User: Which surface does my minibinder cover on the Amycolatopsis transcriptional regulatory protein DegU?

Target: MNNSIGSSETAARASVAVAVHSSDVMSKLGMTRLLAAERRFKLLTEASEFAAADVILLIEESVRGETLALPERIRAASPLKTPPRCVIVADDCPESLLLPAIGCGLAALLPRGEIDTGALIRTIAGVSRGAVDLPPPLQACLLAELDRVVNEVLKPRGIMLSGVSAREREVLRLLAEGCDTDEIAAELVYSRSLIKNIIREVMDRYGLRNRSHAVAYAIRRGII

Starting binder: MSIRKRRLLDKLQDLIDQLEGMDKTEYEALYEVIEKVEDMDEIDWLSAELDIKIAKHDAKMNQ

A model of the two together, with the target as the first chain:
Amino acid sequence: MNNSIGSSETAARASVAVAVHSSDVMSKLGMTRLLAAERRFKLLTEASEFAAADVILLIEESVRGETLALPERIRAASPLKTPPRCVIVADDCPESLLLPAIGCGLAALLPRGEIDTGALIRTIAGVSRGAVDLPPPLQACLLAELDRVVNEVLKPRGIMLSGVSAREREVLRLLAEGCDTDEIAAELVYSRSLIKNIIREVMDRYGLRNRSHAVAYAIRRGII
Amino acid sequence: MSIRKRRLLDKLQDLIDQLEGMDKTEYEALYEVIEKVEDMDEIDWLSAELDIKIAKHDAKMNQ
């Protein structure tokens, strides 16, 4: 059966709702006008509309701490399963604000002097689909900060990033649902021996005493 | 039509002529918005905001 009429999921997302904000009224007016020609976007320009956004667009000269308050509020009020991500167009973003910006949903940071309208439109559309566009120096900064947090904060406290494979995660999820080895093997189309080995390897890796402990560990660590 | 609106648009055009890239494109789009504004209170408010922007731009160019 052709799914063209029944593609209501795709049709419901035919346009991308973009919340447009700037602390500079001139920038907001100009950018709103510039983007108005793009039929793929539904521009939201009033704060009362922002909760419906698929993407948050912020236009500033420089990112400041108060710049990040708005995306925090929009994401908290969003009805979406995955809160909207943020595109920031700015000349400067202080290094001290990079991690906070990521925490507020930053997906793209674009310099005002180096980008054109077409690139901006492509970036907004890409972010609505889950893409990111961060400059390489920022990518390096994020990796270095993650390394520092892992080694200086998490490891000394016995907290480790997950090293569990997708296959191991599936087994743990089914254990948490109450499935026994036979049920897991049938569900995943694996041998019973493979399931037992997967569970044993996970328990050995993390020093877990039994399956209940493995499930509790997986839940506490966000593995499942 | 009004002298105040013409002055606003002239100032904006002068700023646009000094800009490049996205800043220029953005302010060219702003020009189109202002052409349609007829409320003189809005024109006066926009003119004051533009003066602030011009002053900031001039300060940057002198650094």

Expert: Helices 2 and 3 of the 63-residue binder cover a mostly helical stretch of the target, Asp24 to Leu34, along with Glu61 and a loop around Arg112 and Ile115. The surface mixes hydrophobic side chains with charges of both signs. All structures and binding outcomes here are computational estimates, and none has been measured.

User: p.Leu30Ala in the binder: keep or toss, binding-wise?

Expert: Toss; predicted binding worsens. Leu30, on helix 2, rests against the target's Met26 and Leu29, and the alanine variant has no reliable placement. A methyl group is probably too small to cover that hydrophobic pair.

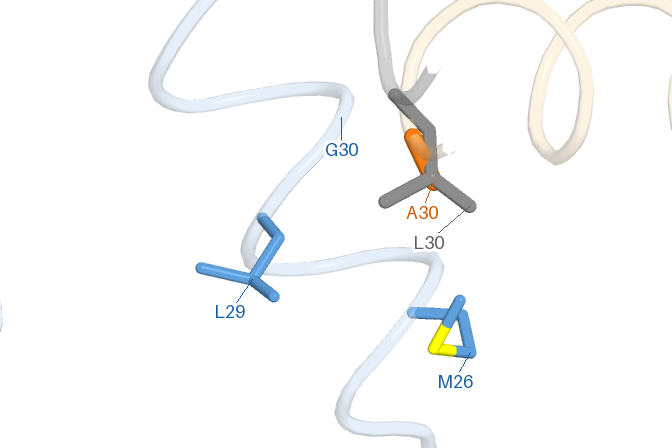
The p.Leu30Ala site, with the old side chain gray, the new one orange, and target Met26, Leu29 and Gly30 blue. In every panel, a dashed line is a polar contact in that particular model; the text follows the consensus of the predictions, so the two can differ.

User: Is binding impaired by p.Lys53Gln?

Expert: Yes, it is predicted to be impaired. Lys53, on helix 3, forms salt bridges with the target's Asp24 and Glu61. With neutral glutamine the binder's position is uncertain, suggesting that the starting design relies on those charge pairs.

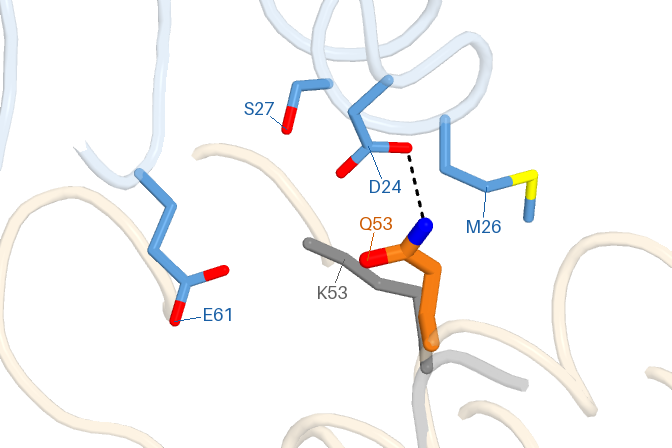
Mutation p.Lys53Gln beside target Asp24, Met26, Ser27 and Glu61.

User: Does p.Met22Gly render the binder less effective at binding the target?

Expert: Yes, far less effective in the predictions. Met22, on helix 2, nestles against the target's Met31, Ile115 and Asp116. No convincing complex emerges with glycine, which removes that side chain and may also loosen the helix.

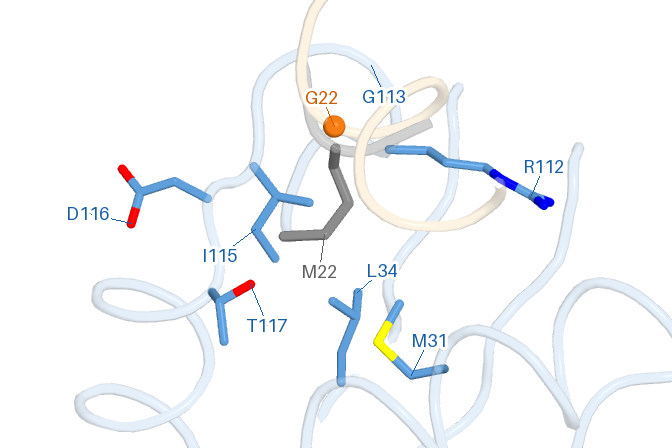
Mutation p.Met22Gly among target residues including Met31, Ile115 and Asp116.

User: What happens to binding if we go with p.Lys53His?

Expert: It is expected to get much weaker. Histidine is shorter than lysine and mostly uncharged, so it is unlikely to preserve the bridges to target Asp24 and Glu61. Its rigid ring may also fit badly, though the model is too uncertain to show new contacts.

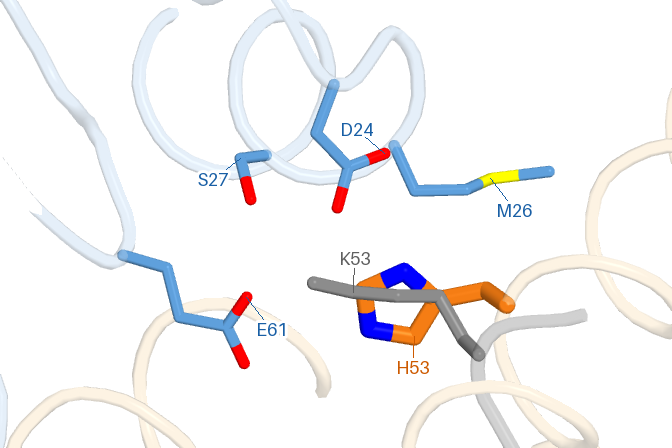
Mutation p.Lys53His with target Asp24, Met26, Ser27 and Glu61.

User: Rate p.Glu49Asp: helps, hurts, or neutral?

Expert: It hurts predicted binding. Glu49, on helix 3, only grazes the target's Met26, and aspartate keeps the charge on a shorter side chain. Yet the variant cannot be placed reliably, a result that faint contact does not explain.

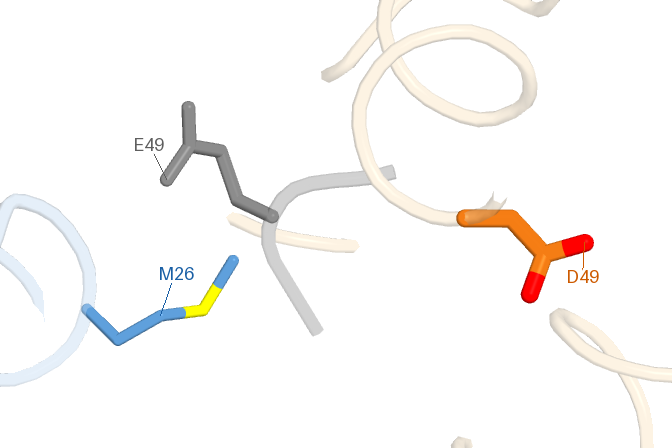
The p.Glu49Asp variant laid onto the earlier design's pose, beside target Met26.

User: Evaluate how p.Leu30His affects this binder compared with the running best.

Expert: It probably falls far short of the running best, still the starting design. Leucine's packing against target Met26 and Leu29 gives way to an unresolved arrangement. A polar ring seems poorly suited to these greasy neighbours, so bulk alone is apparently not enough.

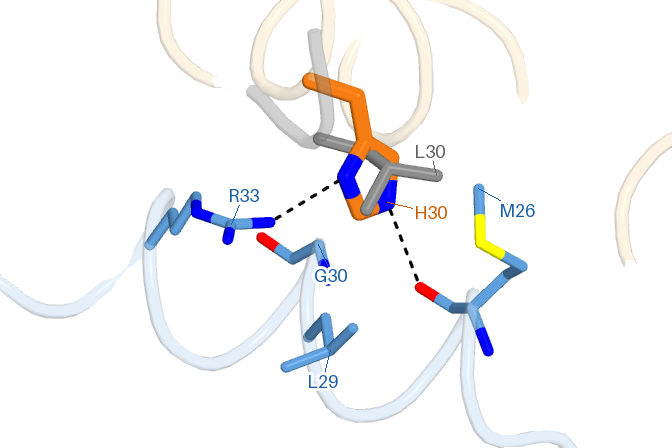
Mutation p.Leu30His near target Met26, Leu29, Gly30 and Arg33.

User: p.Glu26Asp: keep or toss?

Expert: Toss; computed binding worsens sharply. The binder's Glu26, on helix 2, hydrogen-bonds to target Ser27, lies against Gly30 and forms a salt bridge with Arg112. Aspartate yields no dependable binding geometry. Being one carbon shorter, it plausibly cannot reach both polar partners.

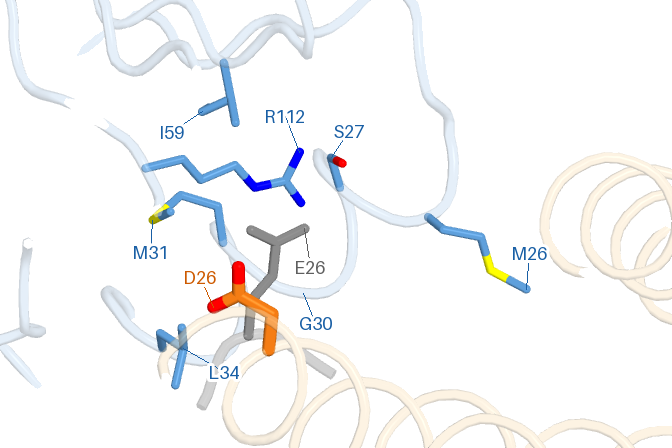
Mutation p.Glu26Asp amid target residues including Ser27, Gly30 and Arg112.

User: Is binding impaired by p.Asp23Lys?

Expert: Not at all; it is predicted to be enhanced, and this variant becomes the running best. Asp23, on helix 2, pairs with the target's Arg112. Lysine instead lies against that arginine, despite their like charges, and bridges to target Asp91.

Nearby, binder Met22 gains target Thr117, while binder Glu26 trades its Ser27 and Gly30 contacts for Met31. The benefit may come from lysine's longer reach, this wider adjustment, or both.

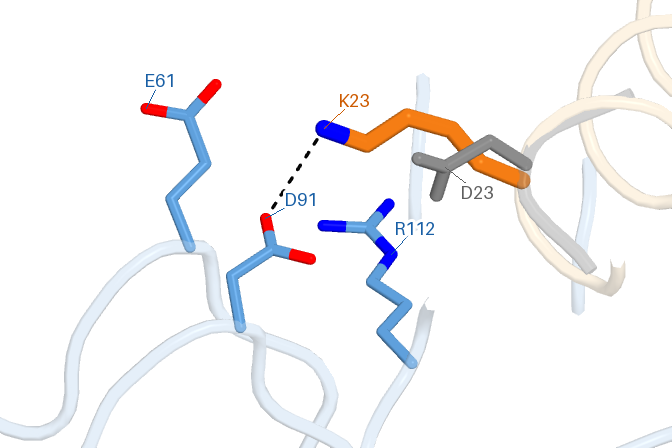
Mutation p.Asp23Lys with target Glu61, Asp91 and Arg112.

User: Does adding p.Gly21Tyr render the binder less effective?

Expert: Yes, it is modelled as far less effective. Gly21 sits in a binder loop, just brushing the target's Gly113 and Ile115, and the tyrosine variant finds no clear position. The ring may crowd the target, or the loop may need glycine's backbone freedom.

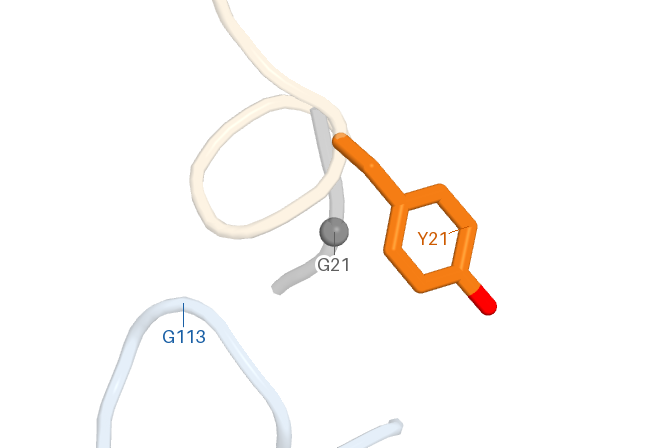
The p.Gly21Tyr variant laid onto the earlier design's pose, near target Gly113.

User: What happens to binding if we go with p.Leu30Val?

Expert: It improves in the predictions, so Val30 joins Lys23 in the running best. Valine keeps leucine's contacts with target Met26 and Leu29. Binder Tyr27 picks up contact with Met26 as binder Glu49 loses it, and Lys23 gives up its bridge to target Asp91. Given the alanine and histidine results, I infer that this spot suits a compact hydrophobic group still large enough to touch both partners.

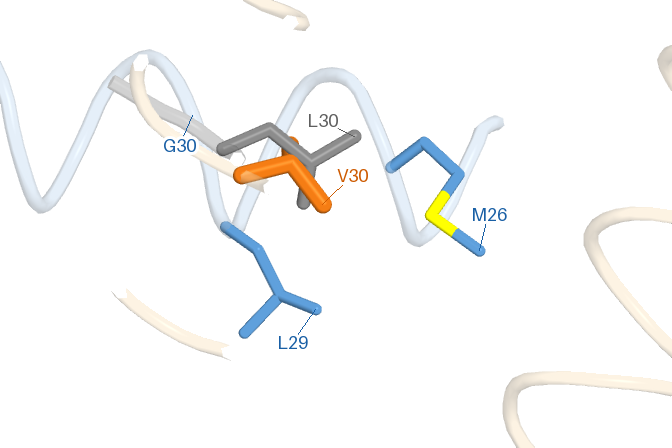
Mutation p.Leu30Val beside target Met26, Leu29 and Gly30.

User: Rate p.Lys23Ser: helps, hurts, or neutral?

Expert: It hurts predicted binding badly. In the running best, Lys23 leans on the target's Arg112 and now bridges to Glu61. Serine leaves the docking in doubt. Both aspartate and lysine find a charged partner from this position, which a small neutral residue presumably cannot make up for.

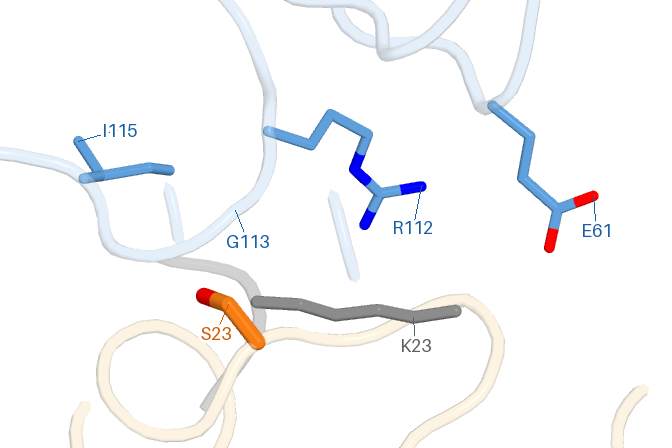
Mutation p.Lys23Ser with target Glu61, Arg112, Gly113 and Ile115.

User: Evaluate how p.Lys53Gln affects the binder compared with the current running best.

Expert: It probably outperforms it by a wide margin, and is carried forward. Here Lys53 bridges only to target Asp24. Glutamine gives up that charge pair but stays against Asp24, while binder Glu26 regains its hydrogen bond to target Ser27 and binder Glu49 meets target Val25.

The same mutation sets the starting design back. Perhaps Lys53's charge becomes dispensable once Lys23 and Val30 adjust the fit, but no variant separates their roles in this reversal.

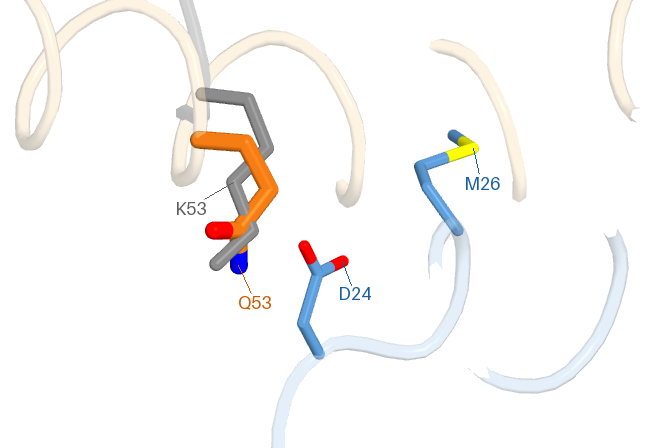
Mutation p.Lys53Gln next to target Asp24 and Met26.

User: p.Thr25Lys: keep or toss?

Expert: Either; predicted binding is about the same, so the running best retains Thr25. This helix 2 threonine sits against the target's Leu34. Lysine only skims it, and binder Met22 loses target Thr117, suggesting that neither contact is decisive.

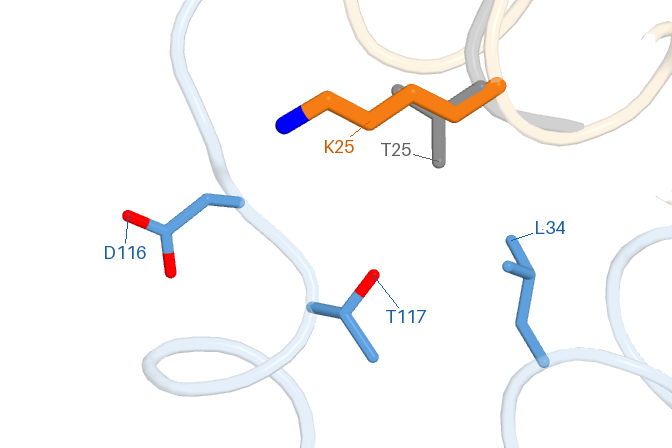
Mutation p.Thr25Lys near target Leu34, Asp116 and Thr117.

User: Is binding impaired by p.Glu26Asp in this background?

Expert: Yes, severely, according to the predictions. Glu26 links the target's Ser27 and Arg112 while touching Met31. Aspartate holds no consistent contact, the binder shifts, and its Met22 loses target Thr117. A large setback in both backgrounds supports the idea that glutamate's length matters.

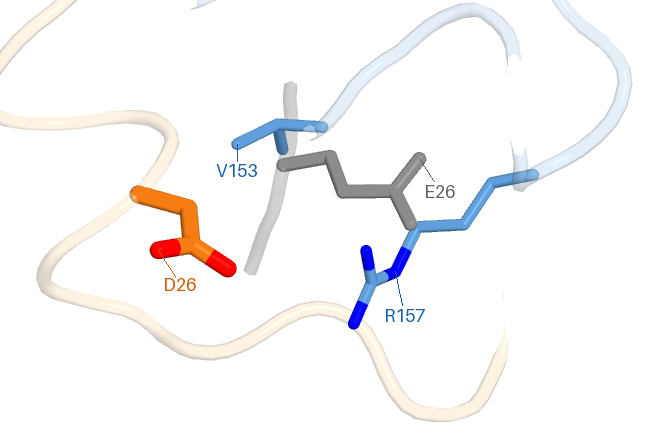
Mutation p.Glu26Asp with the old binder laid onto the new pose, showing target Val153 and Arg157.

User: Does p.Lys36Asn render the binder less effective?

Expert: No; it is expected to be about equally effective, and Lys36 stays. This helix 2 lysine makes only glancing contact with the target's Arg33, and asparagine has no lasting partner. The position is probably too peripheral for removing a like charge to matter.

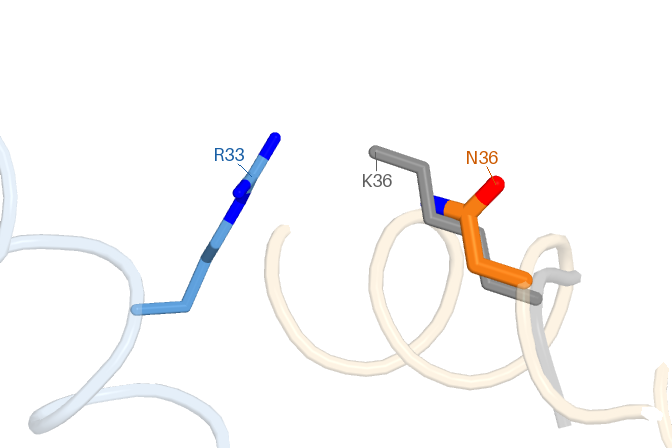
Mutation p.Lys36Asn beside target Arg33.

User: Which design is best overall?

Expert: The one combining p.Asp23Lys, p.Leu30Val and p.Lys53Gln. It is predicted to bind far better than the start, with a confidently modelled interface.

Its sequence: MSIRKRRLLDKLQDLIDQLEGMKKTEYEAVYEVIEKVEDMDEIDWLSAELDIQIAKHDAKMNQ

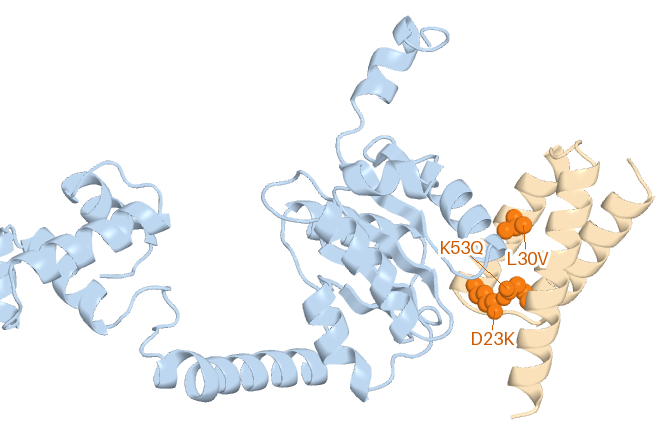
The whole final complex, with the target pale blue, the binder pale orange, and side chains that differ from the start as orange spheres.

User: What does this target want from a binder?

Expert: The predictions favor hydrophobic packing at two places on helix 2: Met22 against the target's Met31 and Ile115 region, and a compact Val30 against its Met26 and Leu29. They also favor long charged side chains nearby, with Glu26 spanning target Ser27 and Arg112, and Lys23 lying against Arg112.

On helix 3, they prefer neutral Gln53 beside target Asp24, though that preference appears only with Lys23 and Val30 present. Binder Trp45, Leu46 and Leu50 cover target Val25 and Met26, while binder Glu32 and Lys60 pair with target Arg33 and Glu61, but no variant tests these positions. Binder positions 25 and 36 tolerate the substitutions tried.

The predictions argue against shortening Glu26 or Glu49, stripping the side chain from Met22, or placing tyrosine at binder position 21, serine at 23, alanine at 30, or histidine at 30 or 53.